# Side-chain replacements in a nanobody against acyl carrier protein

The target is a bacterial acyl carrier protein. Its site is largely helical and combines hydrophobic and acidic side chains.

Target sequence: MTNLEKYNSAFIEVFEVSEEQLNSELVYQSVNTWDSVGHMQLIAELEDTYDIMMDTDDIIDFSSYEKGKEIMKKYEVEL

Starting nanobody: QVQLQESGGGLVQPGGSLRLSCAASGFPFRSRNMYWVRQAPEKGLEWVSTIFRGDGETYYKDSVKGRFTVSRDNAKNTLYLQMNSLKPEDAAQYYCATFVRIGGRLRLYRGQGTQVTVSS

A model of the two together, with the target as the first chain:
Amino acid sequence: MTNLEKYNSAFIEVFEVSEEQLNSELVYQSVNTWDSVGHMQLIAELEDTYDIMMDTDDIIDFSSYEKGKEIMKKYEVEL
Amino acid sequence: QVQLQESGGGLVQPGGSLRLSCAASGFPFRSRNMYWVRQAPEKGLEWVSTIFRGDGETYYKDSVKGRFTVSRDNAKNTLYLQMNSLKPEDAAQYYCATFVRIGGRLRLYRGQGTQVTVSS
């Protein structure tokens, strides 16, 4: 799977969203499943997927599907 | 088999303190991120705090930052949550938790929980 496919799979699995929902409108709390626990579950899934440990500031700043793509560049995960 | 056992809950007045403990077994505790989550009646599960594996960096939900302190004792396989300045909105069943991979998917595994009640 490509890096983008793994990234998308994490969102689909954790938030139970469709591929069509993977866009700029997918932000924290935009769906019921992206609450505080869902957020930490997504971060845990991404950390396990890419074998990284995200800094506190990056976890807090991970506010949307699109912002997450920019954050992952810091960890050498090109999407 | 993964086991998590929470204890230390109870009834306190607003402004009071409690210290929760979580005894862990059946997995490599030292290498796992550990979490505290809570659930009030008729509400969903809410993340409270994280403590990372390794150097033990900690994160907190904004509403508890400065009042709650998570810590771990890797030699005793024990996770702690010190709760100070407790408010009525903190009343909940508290669970310690970790993610375990089952069938290729991460799942949040939690213990049976311990009840925290805050009332005058």

All structures are computed, so every effect on binding is a prediction rather than a measurement. Numbering is sequential along each chain, and residues belong to the nanobody unless marked as the target's. Each variant is compared with the parent sequence, the best design so far.

## Phenylalanine in place of Tyr35 and Arg53, asparagine in place of Arg101

Tyr35 (CDR1) rests on target Met40, Arg53 (CDR2) grazes target Met53, and Arg101 (CDR3) forms salt bridges with target Glu45 and Asp48. This variant is predicted to bind far worse. No reliable pose emerges; lost charge pairing is one plausible cause.

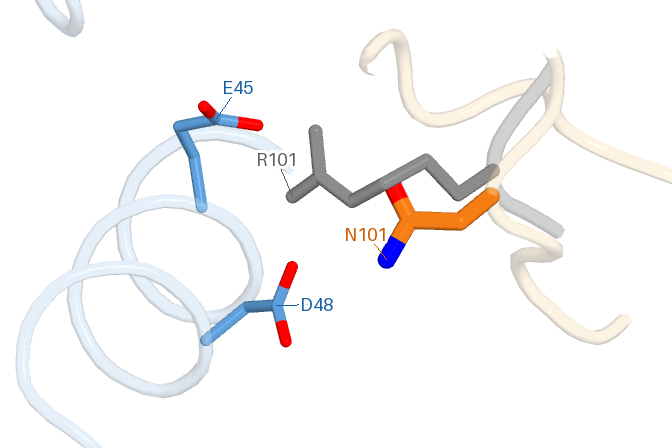
Asparagine in place of Arg101, overlaid on the parent pose near target Glu45 and Asp48, with the old side chain gray, the new orange and target residues blue. In every panel, a dashed line is a polar contact in that particular model; the text follows the consensus of the predictions, so the two can differ.

## Isoleucine in place of Phe52, histidine in place of Arg105, tyrosine in place of Leu106

Phe52 (CDR2) contacts target Glu47, Met53 and Ile59. In CDR3, Arg105 meets target Glu13, and Leu106 covers target Ala44 and Glu45. In short, weaker binding is expected. The model cannot place this variant confidently, leaving the cause open.

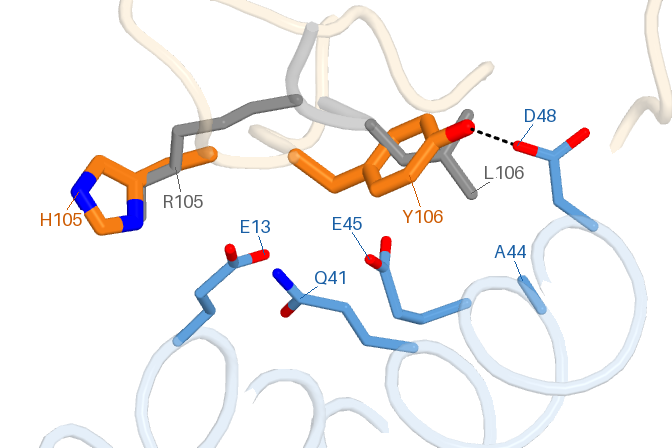
Tyrosine in place of Leu106 and histidine in place of Arg105, with target Glu13, Ala44 and Glu45.

## Asparagine in place of Leu108

Leu108 (CDR3) only brushes target Val37. Against the parent sequence, predicted binding is worse. The pose is uncertain, but a polar amide may suit this hydrophobic neighbor poorly.

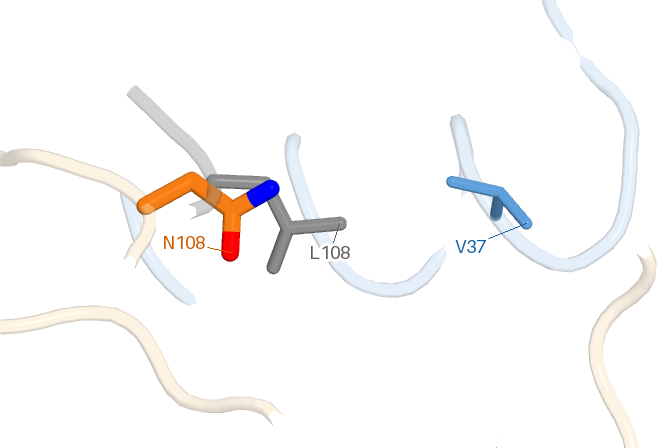
Asparagine in place of Leu108, with target Val37.

## Arginine in place of Asn33, glutamine in place of Phe52, glutamate in place of Asp55

Asn33 (CDR1) grazes target Glu47, Phe52 lies against target Glu47, Met53 and Ile59, and Asp55 (CDR2) has no stable contact. Here the modeled association is far stronger, and all three replacements carry forward.

Arg33 forms a salt bridge with target Glu47, Gln52 retains target Met53, and Glu55 remains free. A polar amide may suit this acidic neighborhood better than a phenyl ring, although no replacement is tested alone.

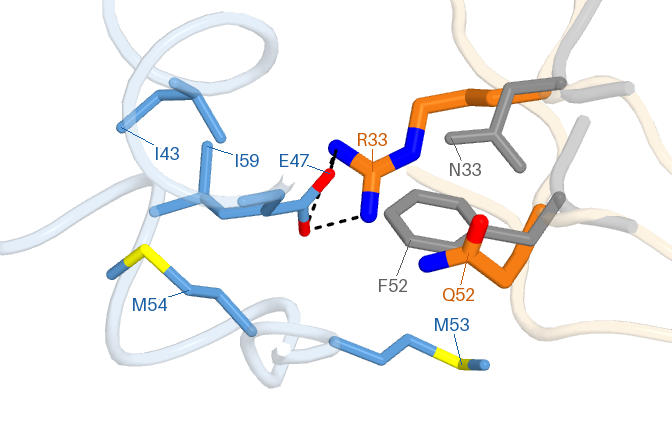
Glutamine in place of Phe52 and arginine in place of Asn33, with target Glu47, Met53 and Ile59.

## Valine in place of Phe29, aspartate in place of Glu57, leucine in place of Arg107

Glu57 (CDR2) hydrogen-bonds to target Thr56, while Phe29 (CDR1) and Arg107 (CDR3) lack steady contacts. The variant is predicted to bind better and becomes the parent sequence.

None of the new side chains engages the target steadily. Arg33, however, gains packing against target Ala44 and Glu47 and a salt bridge to target Asp48, so the benefit may be indirect.

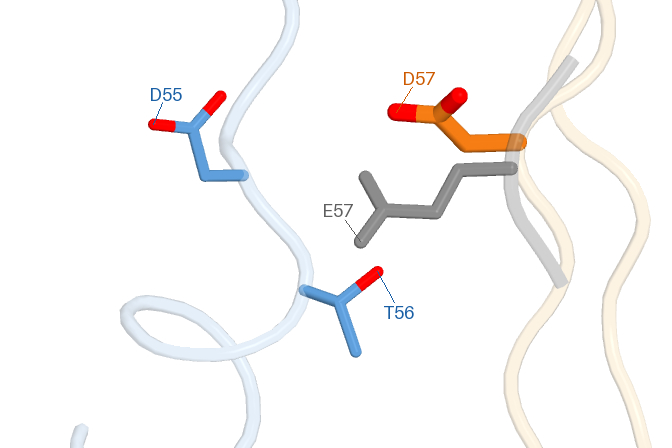
Aspartate in place of Glu57, with target Asp55 and Thr56.

## Isoleucine in place of Arg53, histidine in place of Tyr59, methionine in place of Phe99

Arg53 leans on target Met53. Tyr59 (CDR2) covers target Met40, Thr56 and Ile59, and Phe99 (CDR3) covers target Met40, Gln41 and Ala44. In brief, the prediction is weaker binding.

Ile53 scarcely reaches target Met53, His59 adds a hydrogen bond to target Thr56, and Met99 keeps only target Gln41. Losing both aromatic contacts with target Met40 probably contributes.

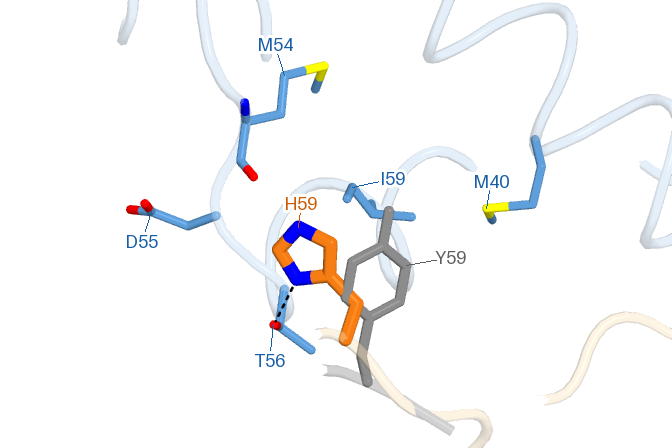
Histidine in place of Tyr59, with target Met40, Thr56 and Ile59.

## Arginine in place of Tyr35, serine in place of Arg101 and Gly104

Tyr35 contacts target Met40, Arg101 pairs with target Glu45 and Asp48, and Gly104 (CDR3) skims target Glu13. Relative to the parent sequence, computed binding is far worse. No dependable pose results; the likely liabilities are a charge beside methionine and the missing salt bridges.

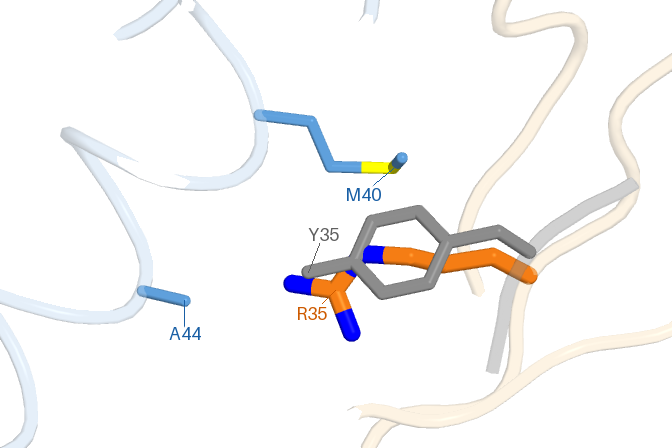
Arginine in place of Tyr35, with target Met40 and Ala44.

## Phenylalanine in place of Arg33, tyrosine in place of Thr50, glutamate in place of Tyr59

Arg33 bridges target Glu47 and Asp48, Thr50 (CDR2) brushes target Met40, and Tyr59 spans target Met40, Thr56 and Ile59. In this variant, the predicted association is far weaker.

Phe33 meets target Ile59, and Tyr50 takes up the former partners of Tyr59. Glu59 touches target Thr56 and Ile60, and its charge may be unfavorable on an acidic protein.

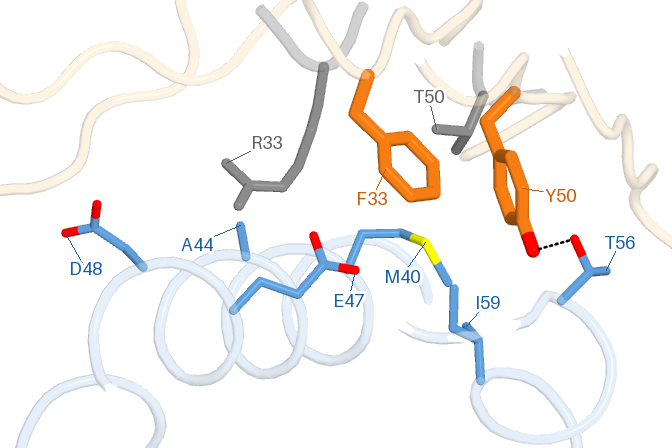
Phenylalanine in place of Arg33 and tyrosine in place of Thr50, with target Met40, Glu47, Asp48 and Ile59.

## Glutamate in place of Gln52, serine in place of Arg53, histidine in place of Leu106

Gln52 hydrogen-bonds to target Glu47 and, like Arg53, contacts target Met53. Leu106 covers target Ala44 and Glu45, its backbone hydrogen-bonding to target Gln41. This variant is predicted to bind far worse.

The pose shifts: Glu52 hydrogen-bonds to target Thr56, Ser53 disengages, and His106 meets target Ala44 and Asp48. Arg33 loses its bridge to target Asp48. Repulsion between Glu52 and target Glu47 may drive the movement.

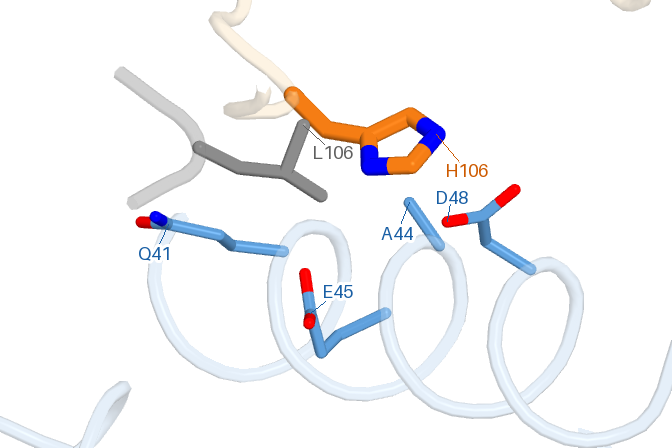
Histidine in place of Leu106, with target Gln41, Ala44, Glu45 and Asp48.

## Serine in place of Arg33

Arg33 lies against target Ala44 and forms salt bridges with target Glu47 and Asp48. In short, far better binding is expected, and serine carries forward.

Ser33 makes no steady contact, while Gln52 moves its hydrogen bond from target Glu47 to the backbone of target Met54. The contacts alone do not explain the gain. Confining and desolvating arginine may cost more than its salt bridges return.

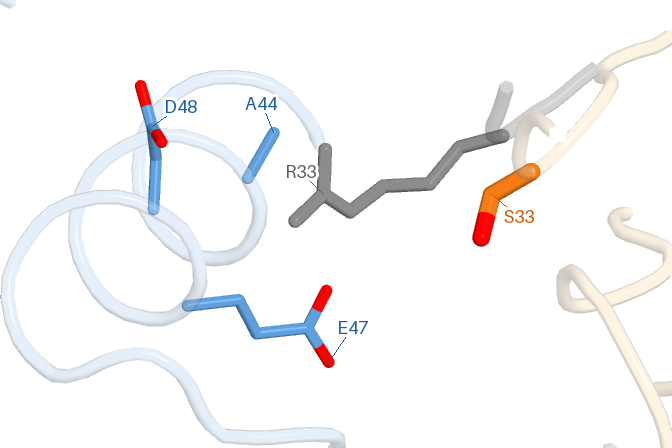
Serine in place of Arg33, with target Ala44, Glu47 and Asp48.

## Serine in place of Arg30, lysine in place of Arg101 and Arg105

Arg30 (CDR1) has no stable contact, Arg101 bridges target Glu45 and Asp48, and Arg105 grazes target Glu13. Predicted binding is about equivalent to that of the parent sequence, which is retained.

Ser30 and Lys105 are free, Lys101 keeps the bridge to target Asp48, and Leu106 gains contact with that aspartate. Positive charge at position 101 may therefore suffice.

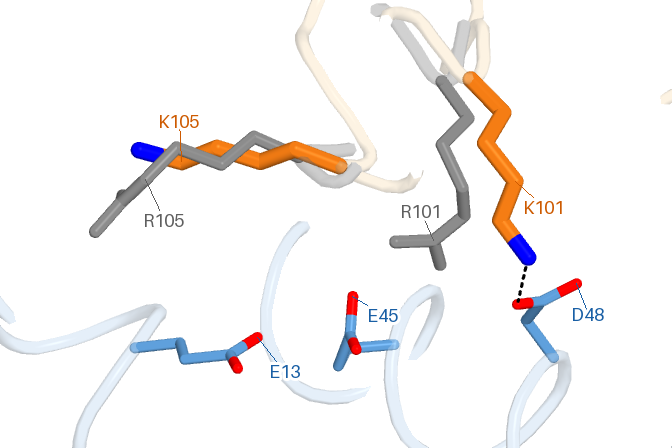
Lysine in place of Arg101 and Arg105, with target Glu13, Glu45 and Asp48.

## Lysine in place of Arg53 and Arg105, glycine in place of Glu55

Arg53 rests on target Met53, Arg105 skims target Glu13, and Glu55 is free. The modeled association is about as strong as before, and the parent sequence stays. Lys53 preserves the methionine contact, Gly55 stays free and Lys105 brushes target Glu16, suggesting tolerant positions.

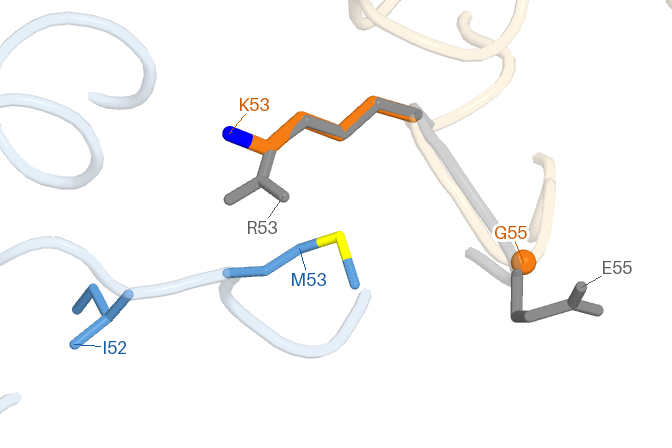
Lysine in place of Arg53 and glycine in place of Glu55, with target Ile52 and Met53.

## Aspartate in place of Gln52

Gln52 contacts target Met53 and hydrogen-bonds to the backbone of target Met54. This variant is predicted to bind far worse. Asp52 keeps the packing but loses the hydrogen bond. It is shorter, lacks a side-chain donor and is probably repelled by target Glu47.

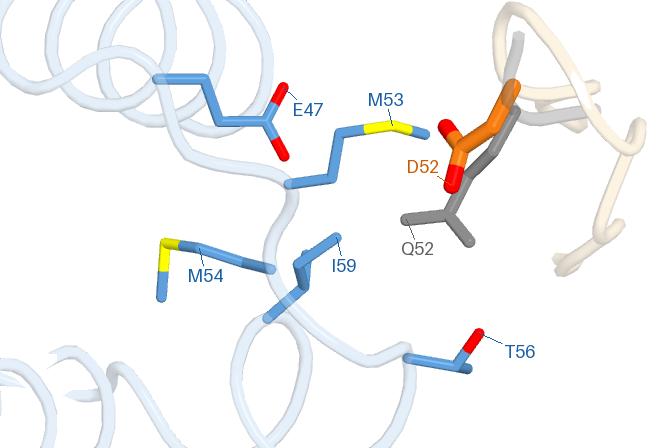
Aspartate in place of Gln52, with target Glu47, Met53 and Met54.

## Lysine in place of Arg105

Arg105 touches target Glu13 only lightly. In brief, little change in binding is expected, and arginine stays. Lys105 grazes target Glu13 and Glu16, consistent with a peripheral position that accepts either cation.

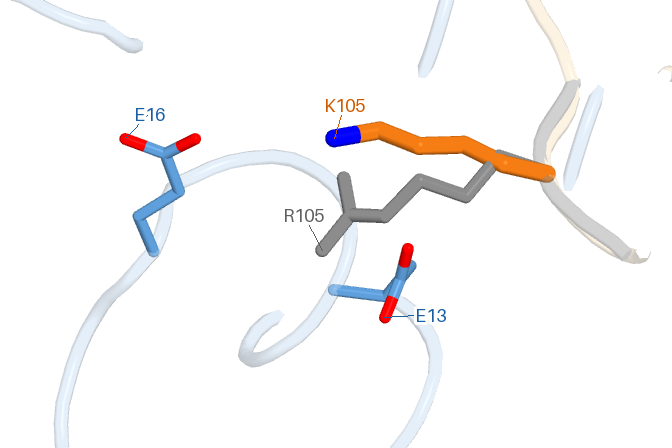
Lysine in place of Arg105, with target Glu13 and Glu16.

## Isoleucine in place of Asp57, serine in place of Arg101, tyrosine in place of Arg105

Asp57 brushes target Thr56, Arg101 pairs with target Glu45 and Asp48, and Arg105 skims target Glu13. Against the parent sequence, computed binding is far worse. Ile57 remains marginal, while Ser101 and Tyr105 disengage. The lost salt bridges are the likeliest cause.

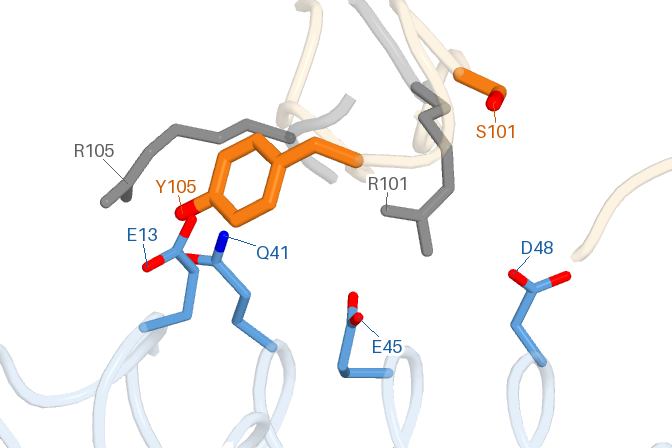
Serine in place of Arg101 and tyrosine in place of Arg105, with target Glu13, Glu45 and Asp48.

## Phenylalanine in place of Tyr35, proline in place of Tyr59, glutamine in place of Arg101

Both tyrosines contact target Met40, Tyr59 also reaches target Thr56 and Ile59, and Arg101 bridges target Glu45 and Asp48. Here the predicted association is far weaker.

Phe35 preserves its contact, but Pro59 keeps only target Thr56, and Gln101 disengages. Gln52 and Asp57 gain hydrogen bonds, although Asp57 also approaches the like-charged target Asp55. Lost packing and charge pairing probably dominate.

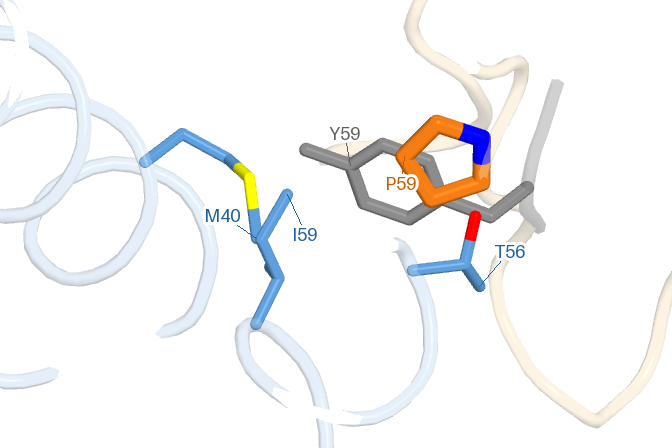
Proline in place of Tyr59, with target Met40, Thr56 and Ile59.

## Arginine in place of Glu55

Glu55 has no steady partner on the target. This variant is predicted to bind about the same and is not adopted. Arg55 scarcely reaches target Met53, which may explain why reversing the charge matters little.

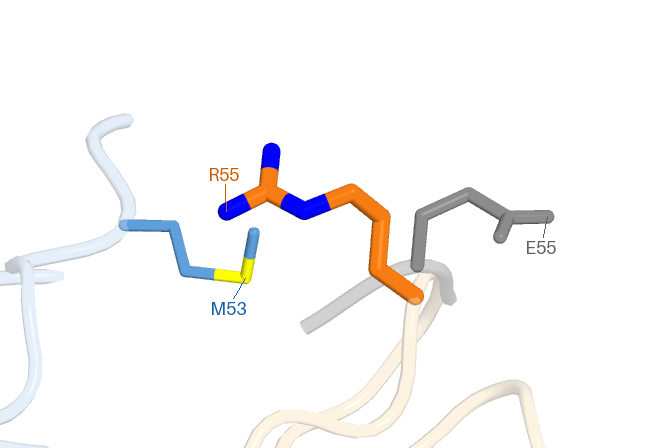
Arginine in place of Glu55, with target Met53.

## The resulting design and the target's preferences

The best design carries Val29, Ser33, Gln52, Glu55, Asp57 and Leu107. It is predicted to bind far better than the starting nanobody, with a confidently modeled interface.

Final sequence: QVQLQESGGGLVQPGGSLRLSCAASGFPVRSRSMYWVRQAPEKGLEWVSTIQRGEGDTYYKDSVKGRFTVSRDNAKNTLYLQMNSLKPEDAAQYYCATFVRIGGRLLLYRGQGTQVTVSS

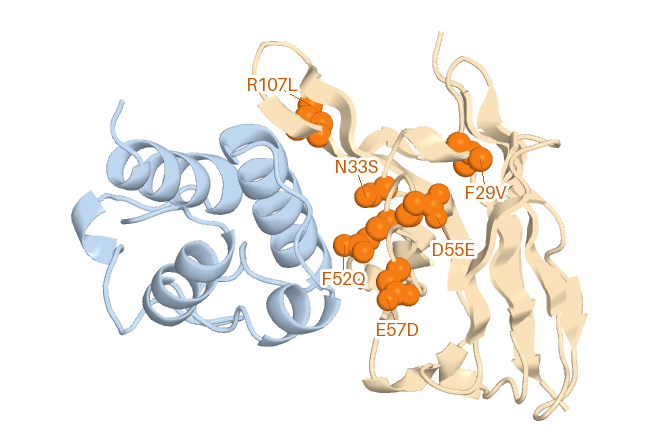
The final complex, with the target pale blue, the nanobody pale orange and side chains that differ from the start as orange spheres.

The predictions favor aromatic side chains at positions 35, 59 and 99 around target Met40. Framework Leu45 and Trp47, never varied, extend this patch to target Val37 and Ser36, while Leu106 covers target Ala44 and Glu45. The favored polar partners are arginine or lysine at 101, facing target Glu45 and Asp48, and neutral glutamine at 52, reaching the backbone of target Met54. Small serine is preferred to arginine at 33, despite arginine's salt bridges. Position 55 is permissive, and 53 and 105 accept lysine.

The predictions disfavor an acid at 52 and asparagine at 108. They also argue against removing the charge at 101 or the large aromatic rings around target Met40, although that evidence comes only from combined replacements.